Client: My target is the putative toxin-antitoxin system toxin component, PIN family, from Opitutae.

Target sequence: MLIFDTNIWVSYSMIPNSRVATLVDELIEIESYAMSEMSFSELNDVMMRPKFNKYFSYEKRKSVLNKIAAKAKWFTPTETIHDCRDPKDNKFLELAAASRADFLITGDDDLLVLHPFRQTHILTLSAFAEQHLSK

Starting binder: NEDEDDDSDLQLFLFLLKQVLELLDEYEKTGDKEFLKQAEKEFNAVEMIFGDDGIIEDSPEEYREVLERLEKAKQ

The predicted pose of the binder on its target:
């Protein structure tokens, strides 16, 4: 069970054929990933910002969001967690607790410094690929 | 609103630049031009996404580093 932070999902969505998009595509074919209403709401808020209209049409953004949501395993966190220095990022730790995720994949230093969070390993996508993908 | 959105957009922009820098690191380490080609492709996408946004002015260090290393690689 994987968790990707919002910037990884946005990067995956906006830059197809990027290194990030390639790795995420490979991972979601072989592993399940978790979402909560809070993490999806943040993803939707970022993806649907009007400043991106020139680059990425409304319909394409909705289509990608719908595909991410349809394949996700959905959890409703019941614990409140305050461990992260940035309070907005505690939602990913709450999701990790609810989903019992094996990995939280993030580029956020405030989350990375908290590794390990219970049974959840917290690492960058590049570190995950190096350690767990032999390609 | 621009306040919270601007901070989140800056974090995304910096994340994307970091991915380009990692590709340039691999190119400079290995000499494999596929890493350079990929870095150029991804940087072009970053500029298309953020080119009309004043955010490039807010992050001159990382952006300048990518420009300098790409220019050096073309020599």

Consultant: Every structure and outcome here is a model's prediction, not a laboratory measurement.

Client: The first design swaps L12F, Q38M and A45Q into the binder. L12 packs against target N7 and V10, Q38 hydrogen-bonds to target N17's backbone, and A45 touches target I15.

Consultant: Predicted affinity is lower than the start's. F12 adds target S11, Q45 still touches I15, and M38 trades the hydrogen bond for packing on target R19. Binder L16 and I49 lose some packing, so the larger side chains may disturb the fit.

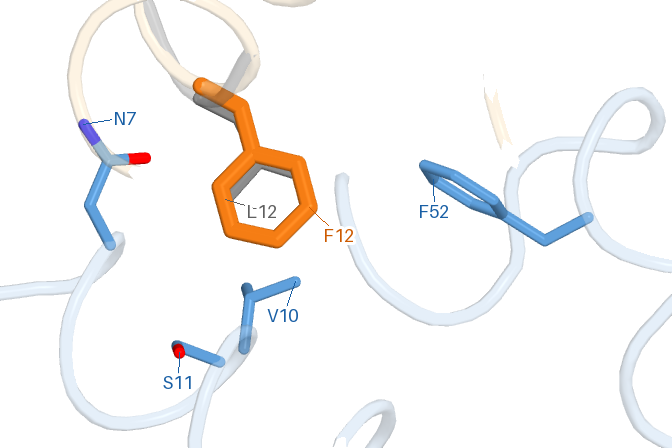
L12F beside target N7, V10, S11 and F52, with the old side chain gray, the new one orange and the target blue. Here and below, any dashes link polar atoms that lie close in one sampled model; the discussion ignores those that don't recur across predictions.

Client: What about L16F, E42G and F50T? On the target, L16 touches S11 and I15, E42 touches S18 and hydrogen-bonds to R19's backbone, and F50 meets F52.

Consultant: Predicted binding is sharply reduced, and no reliable complex emerges. Glycine may weaken the second helix while threonine gives up aromatic packing, but the effects can't be separated.

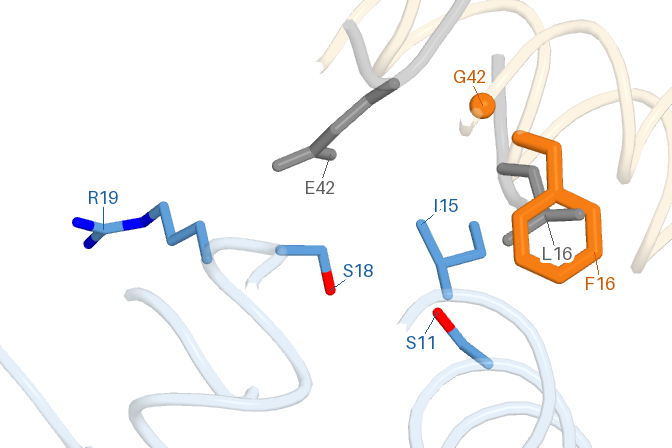
L16F and E42G with target S11, I15, S18 and R19.

Client: Next are D9N, E22T and E42K. D9 forms salt bridges with target R49 and K51, E22 hydrogen-bonds to target S126, and E42 sits at target S18 and R19.

Consultant: This is a far poorer predicted binder, with no dependable placement. Removing acids and adding a lysine probably suits this positively charged surface badly.

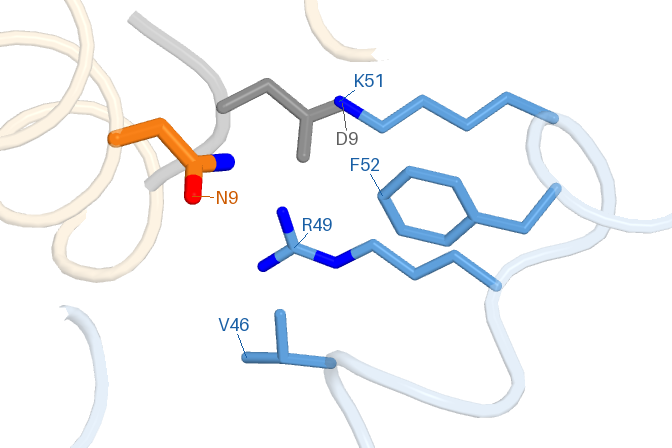
D9N with target V46, R49, K51 and F52.

Client: And D6N, D7A and L16F? Neither aspartate has a steady contact, while L16 rests on target S11 and I15.

Consultant: Predicted binding is essentially unchanged. F16 keeps leucine's partners, and the other two stay clear of the target. L16F alone is therefore unlikely to explain the earlier collapse.

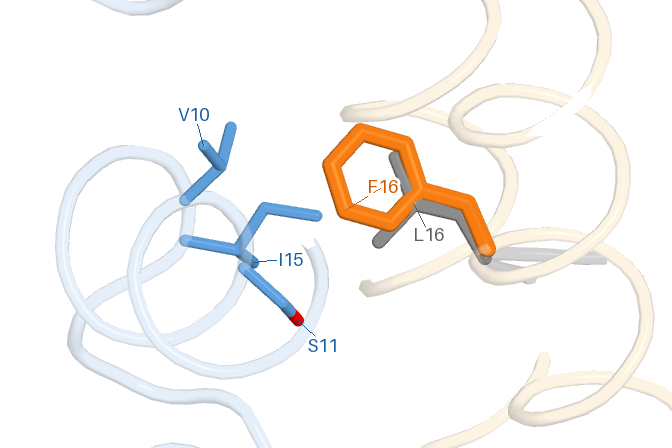
L16F with target V10, S11 and I15.

Client: Consider D6F, E22Q and V46I. Of these, only E22 has a steady contact, its hydrogen bond to target S126.

Consultant: The design is about level by the score. Q22 only grazes S126, I46 brushes target I15, and F6 engages nothing, so that hydrogen bond seems dispensable.

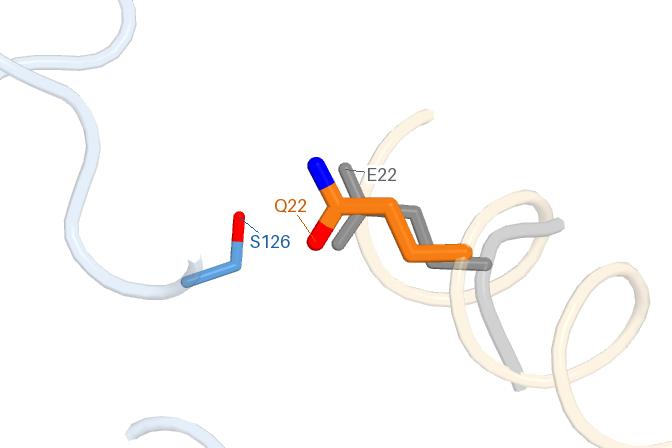
E22Q with target S126.

Client: How do F15W, L23F and K41I fare? On the target, F15 packs against N7, I8, S11 and V20, L23 meets R19, and K41 grazes N17.

Consultant: Predicted affinity is much lower, and the binder's position is uncertain. The combined bulk may be hard to accommodate, though no single swap can be blamed.

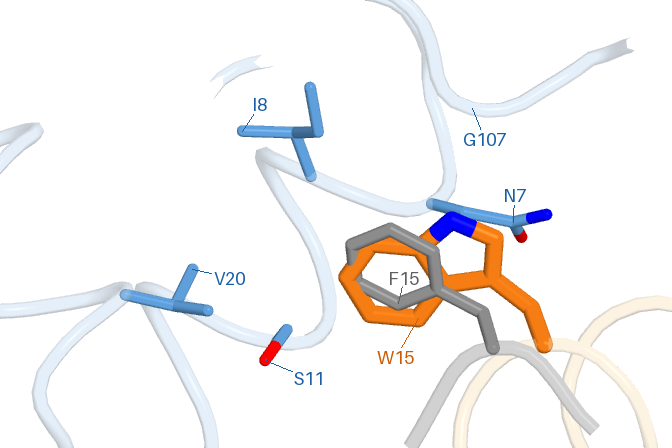
F15W with target N7, I8, S11, V20 and G107.

Client: What of F15H, K41Q and I49M? F15 and K41 sit as before, and I49 packs against target M14, I15, F52 and Y55.

Consultant: It is inferior by the score. H15 hydrogen-bonds to target N7 and S11 but loses I8 and V20, while Q41 and M49 keep the old partners. Polar bonds probably fail to replace the lost hydrophobic packing.

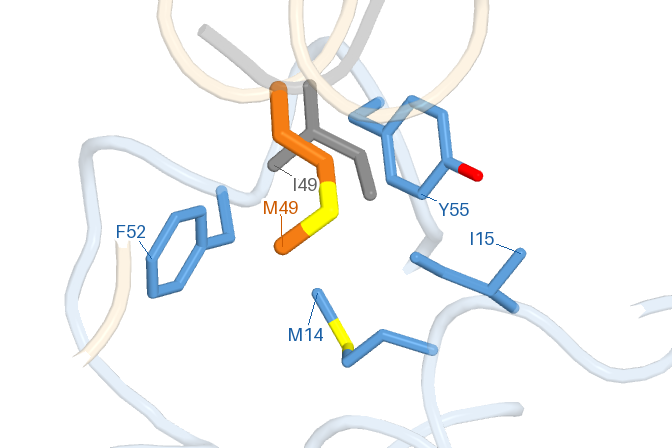
I49M with target M14, I15, F52 and Y55.

Client: Now D7R, F35Y and I49M. D7 and F35 lack steady contacts, and I49 occupies that same hydrophobic patch.

Consultant: Predicted binding is improved, and this replaces the start as the current lead, with all three swaps carried forward. R7 gains a salt bridge to target D86, M49 keeps isoleucine's partners, and Y35 has no steady contact. The new charge pair or methionine's flexibility could help, but neither is tested alone.

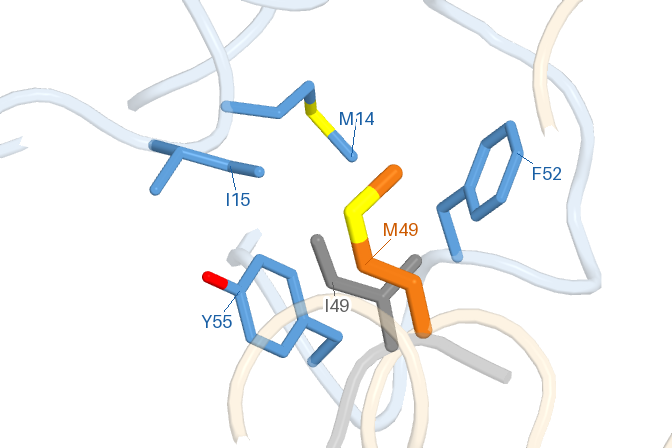
I49M with target M14, I15, F52 and Y55.

Client: On that lead, what about D5R, Q38F and K41I? D5 has a salt bridge, packing and a backbone hydrogen bond with target R49. Q38 hydrogen-bonds to target N17, which K41 grazes.

Consultant: Predicted affinity hardly moves. R5 loses the salt bridge, F38 packs against target S18 and R19, and I41 against N17. Polar contacts appear at target D86 and D109 while packing at target S11 fades, so gains and losses may cancel.

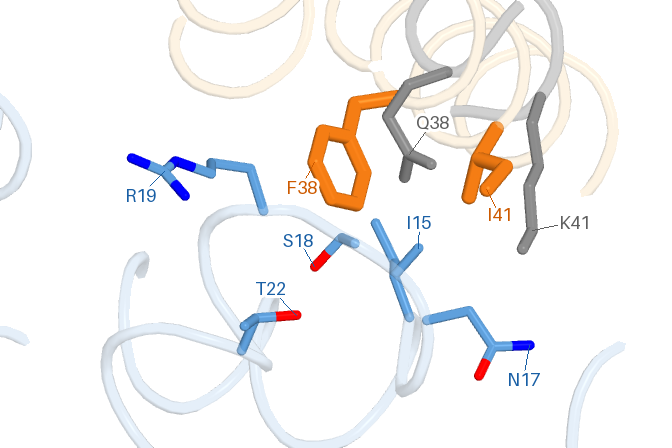
Q38F and K41I with target I15, N17, S18, R19 and T22.

Client: Then R7Q, L16G and E42Q? In the lead, R7 pairs with target D86, L16 touches target S11 and I15, and E42 meets target S18 and R19.

Consultant: It is far inferior by the score, without a trustworthy complex. Glycine removes packing and may loosen the first helix, and the two lost charges could contribute.

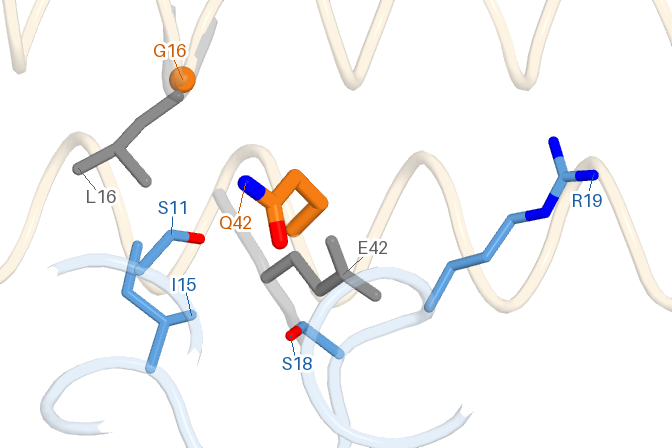
E42Q and L16G with target S11, I15, S18 and R19.

Client: Take F15V, Q19M and M48F. On the target, F15 now packs against N7, I8, S11 and G107, Q19 against V20, and M48 against Y55.

Consultant: Predicted binding falls steeply, and no clear arrangement is found. Valine probably can't fill the space the ring occupies, although the other swaps may share the blame.

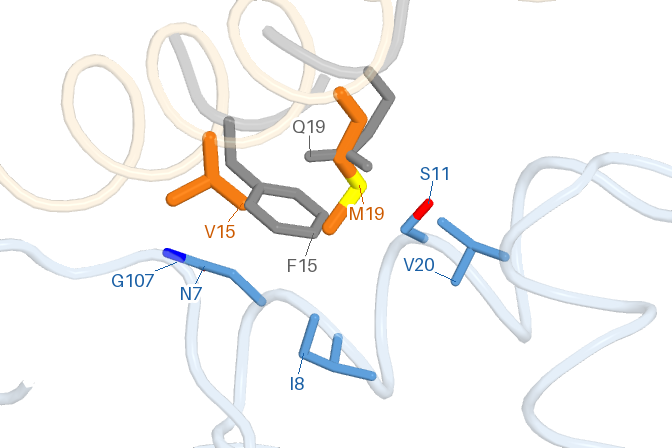
F15V and Q19M with target N7, I8, S11, V20 and G107.

Client: What happens with Q11S, L23D and Q38F? Q11 brushes target N7 and D86, L23 packs against target R19, and Q38 hydrogen-bonds to target N17's backbone.

Consultant: This is a better predicted binder and becomes the current lead, keeping all three. Binder S11 hydrogen-bonds to target N7, D23 forms a salt bridge with R19, and F38 packs against target S18 and R19. Binder Q19 also gains a hydrogen bond to R19. Surrounding that arginine with an acid and a ring plausibly helps, though the credit can't be divided.

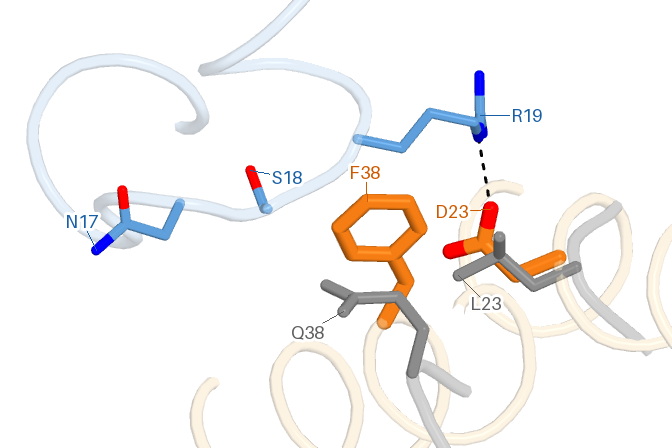
Q38F and L23D with target N17, S18 and R19.

Client: From there, how about D5R, K41I and L67K? D5 pairs with target R49, K41 now packs against target I15 and N17, and L67 has no steady contact.

Consultant: Predicted affinity is lower. R5 puts a positive charge beside R49, I41 loses I15, and binder M48 and M49 lose target F56. D5R and K41I were tolerated on the previous lead, so the cost may reflect the new setting or K67 unsettling the binder's third helix.

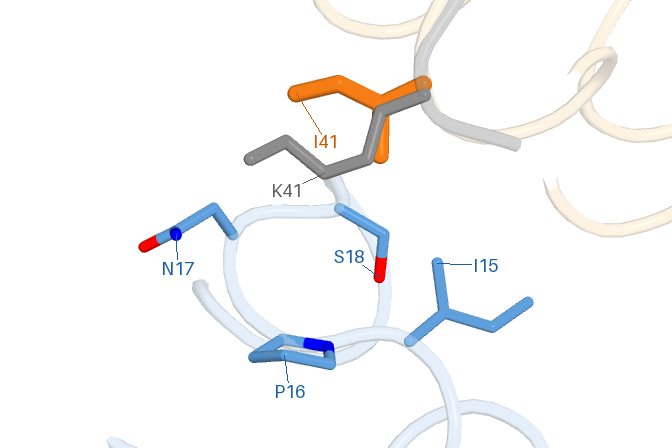
K41I with target I15, P16, N17 and S18.

Client: And D3E, D5R and L16N? D3 has no steady contact, D5 holds target R49, and L16 now only skims target S11 and I15.

Consultant: Predicted binding stays about the same. E3 remains unengaged, R5 again sits near R49, and N16 hydrogen-bonds to target S11. Either that bond compensates or D5's salt bridge matters little.

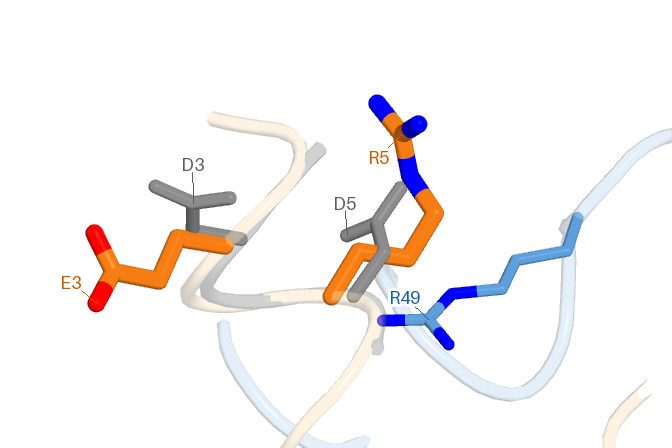
D5R and D3E with target R49.

Client: Next come E4Y, F15L and L16A. E4 lacks a steady contact, F15 packs against target N7, I8 and G107, and L16 skims target S11 and I15.

Consultant: The result is a much poorer predicted binder. L15 keeps only N7, A16 scarcely reaches that residue, and Y4 engages nothing. Binder D5 and S8 also lose hydrogen bonds to target R49. Shrinking neighboring side chains probably leaves the first helix poorly seated.

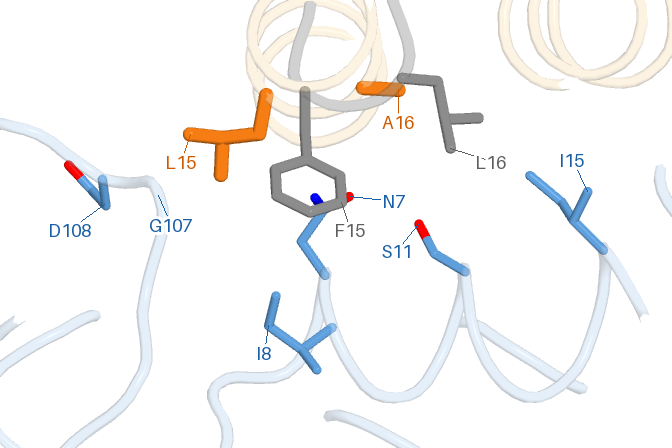
F15L and L16A with target N7, I8, S11, I15, G107 and D108.

Client: What about D5E, Y35F and M49I? On the target, D5 pairs with R49, Y35 now packs against R19, and M49 against M14, F52 and F56.

Consultant: Predicted binding is reduced. E5 loses the salt bridge, and I49 keeps only F52. F35 still touches R19, but binder Q19 and E22 lose their polar links to it. Methionine's reach may suit this lead, though those other losses could matter too.

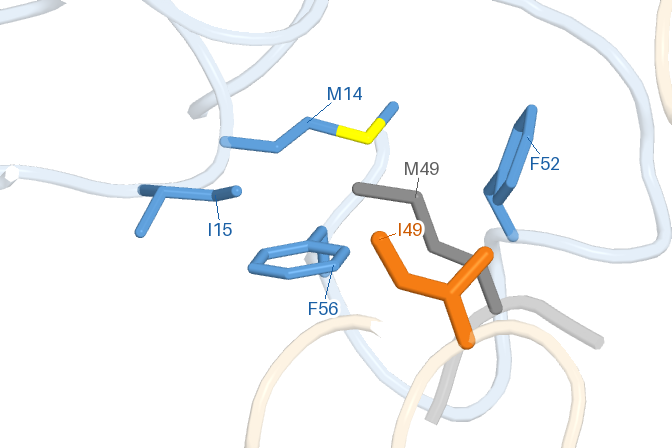
M49I with target M14, I15, F52 and F56.

Client: How about R7Q, S8T and F15W? R7 no longer has a steady contact, S8 hydrogen-bonds to target R49, and F15 meets target N7, I8 and G107.

Consultant: The score shows no real difference. Q7 is unengaged, T8 only brushes target V46 and R49, and W15 packs against target N7, I8, S11 and V20. A larger ring apparently fits, so tryptophan's earlier failure likely depended on the accompanying swaps or background.

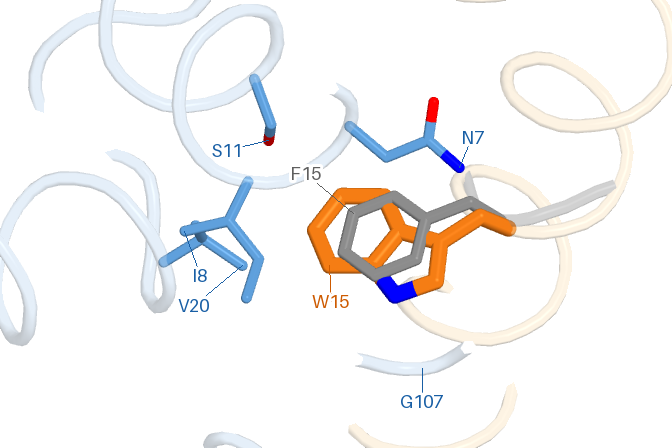
F15W with target N7, I8, S11, V20 and G107.

Client: Consider D6R, E42V and M48K. D6 has no steady contact, E42 lightly touches target I15, S18, R19 and V20, and M48 packs against target Y55 and F56.

Consultant: Predicted affinity is comparable to the lead's. V42 packs against I15, K48 keeps Y55, perhaps through its carbon chain, and R6 stays clear. Position 42 apparently needs no acid in this setting.

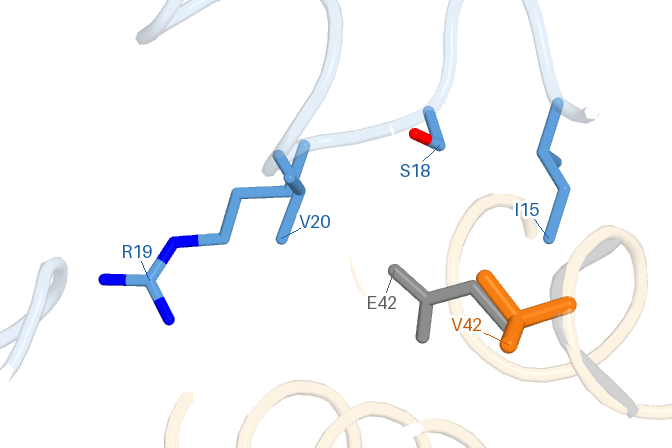
E42V with target I15, S18, R19 and V20.

Client: And E42R, A45Q and M49Q? E42 has those light contacts, A45 rests on target I15, and M49 on target M14, F52 and F56.

Consultant: Predicted binding is greatly reduced, with no convincing placement. Glutamines probably suit the hydrophobic patch poorly, and R42 may repel target R19.

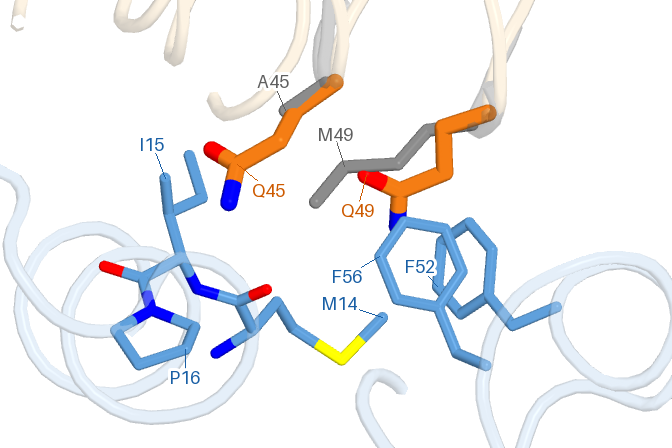
M49Q and A45Q, laid onto the lead's pose, with target M14, I15, P16, F52 and F56.

Client: Which design is best overall?

Consultant: The current lead, carrying D7R, Q11S, L23D, F35Y, Q38F and I49M. It is a better predicted binder than the start, with a confidently modelled interface.

Final binder: NEDEDDRSDLSLFLFLLKQVLEDLDEYEKTGDKEYLKFAEKEFNAVEMMFGDDGIIEDSPEEYREVLERLEKAKQ

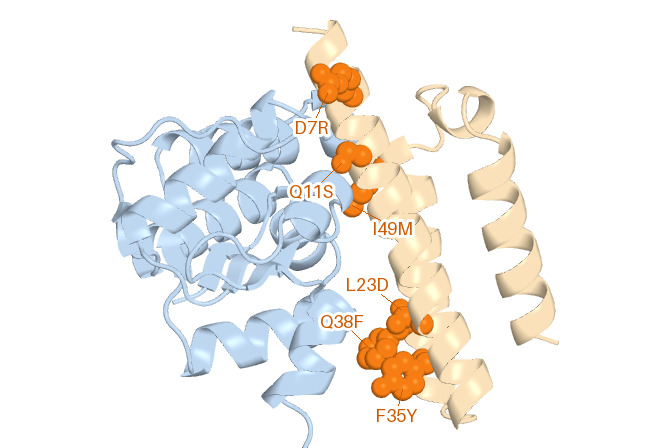
The whole final complex, target pale blue and binder pale orange, with side chains that differ from the start as orange spheres.

Client: So what does this target want?

Consultant: The predictions favor a large aromatic ring at binder position 15, against target N7 and I8, with L12 packing nearby and serine at 11 bonding to N7. On the second helix, they favor small A45 against target I15 and flexible, hydrophobic M49 against target M14, F52 and F56.

Around target R19, they favor binder acids at 22 and 23, glutamine at 19 and rings at 35 and 38. Binder D9, D52 and D53 complement target R49, K51 and K54, while D5's charge appears less essential.

They disfavor smaller or polar residues at binder position 15, glycine in the contacting helices, positive charge at 42, and glutamine at 45 or 49. These swaps all come in groups, so each warning remains an inference.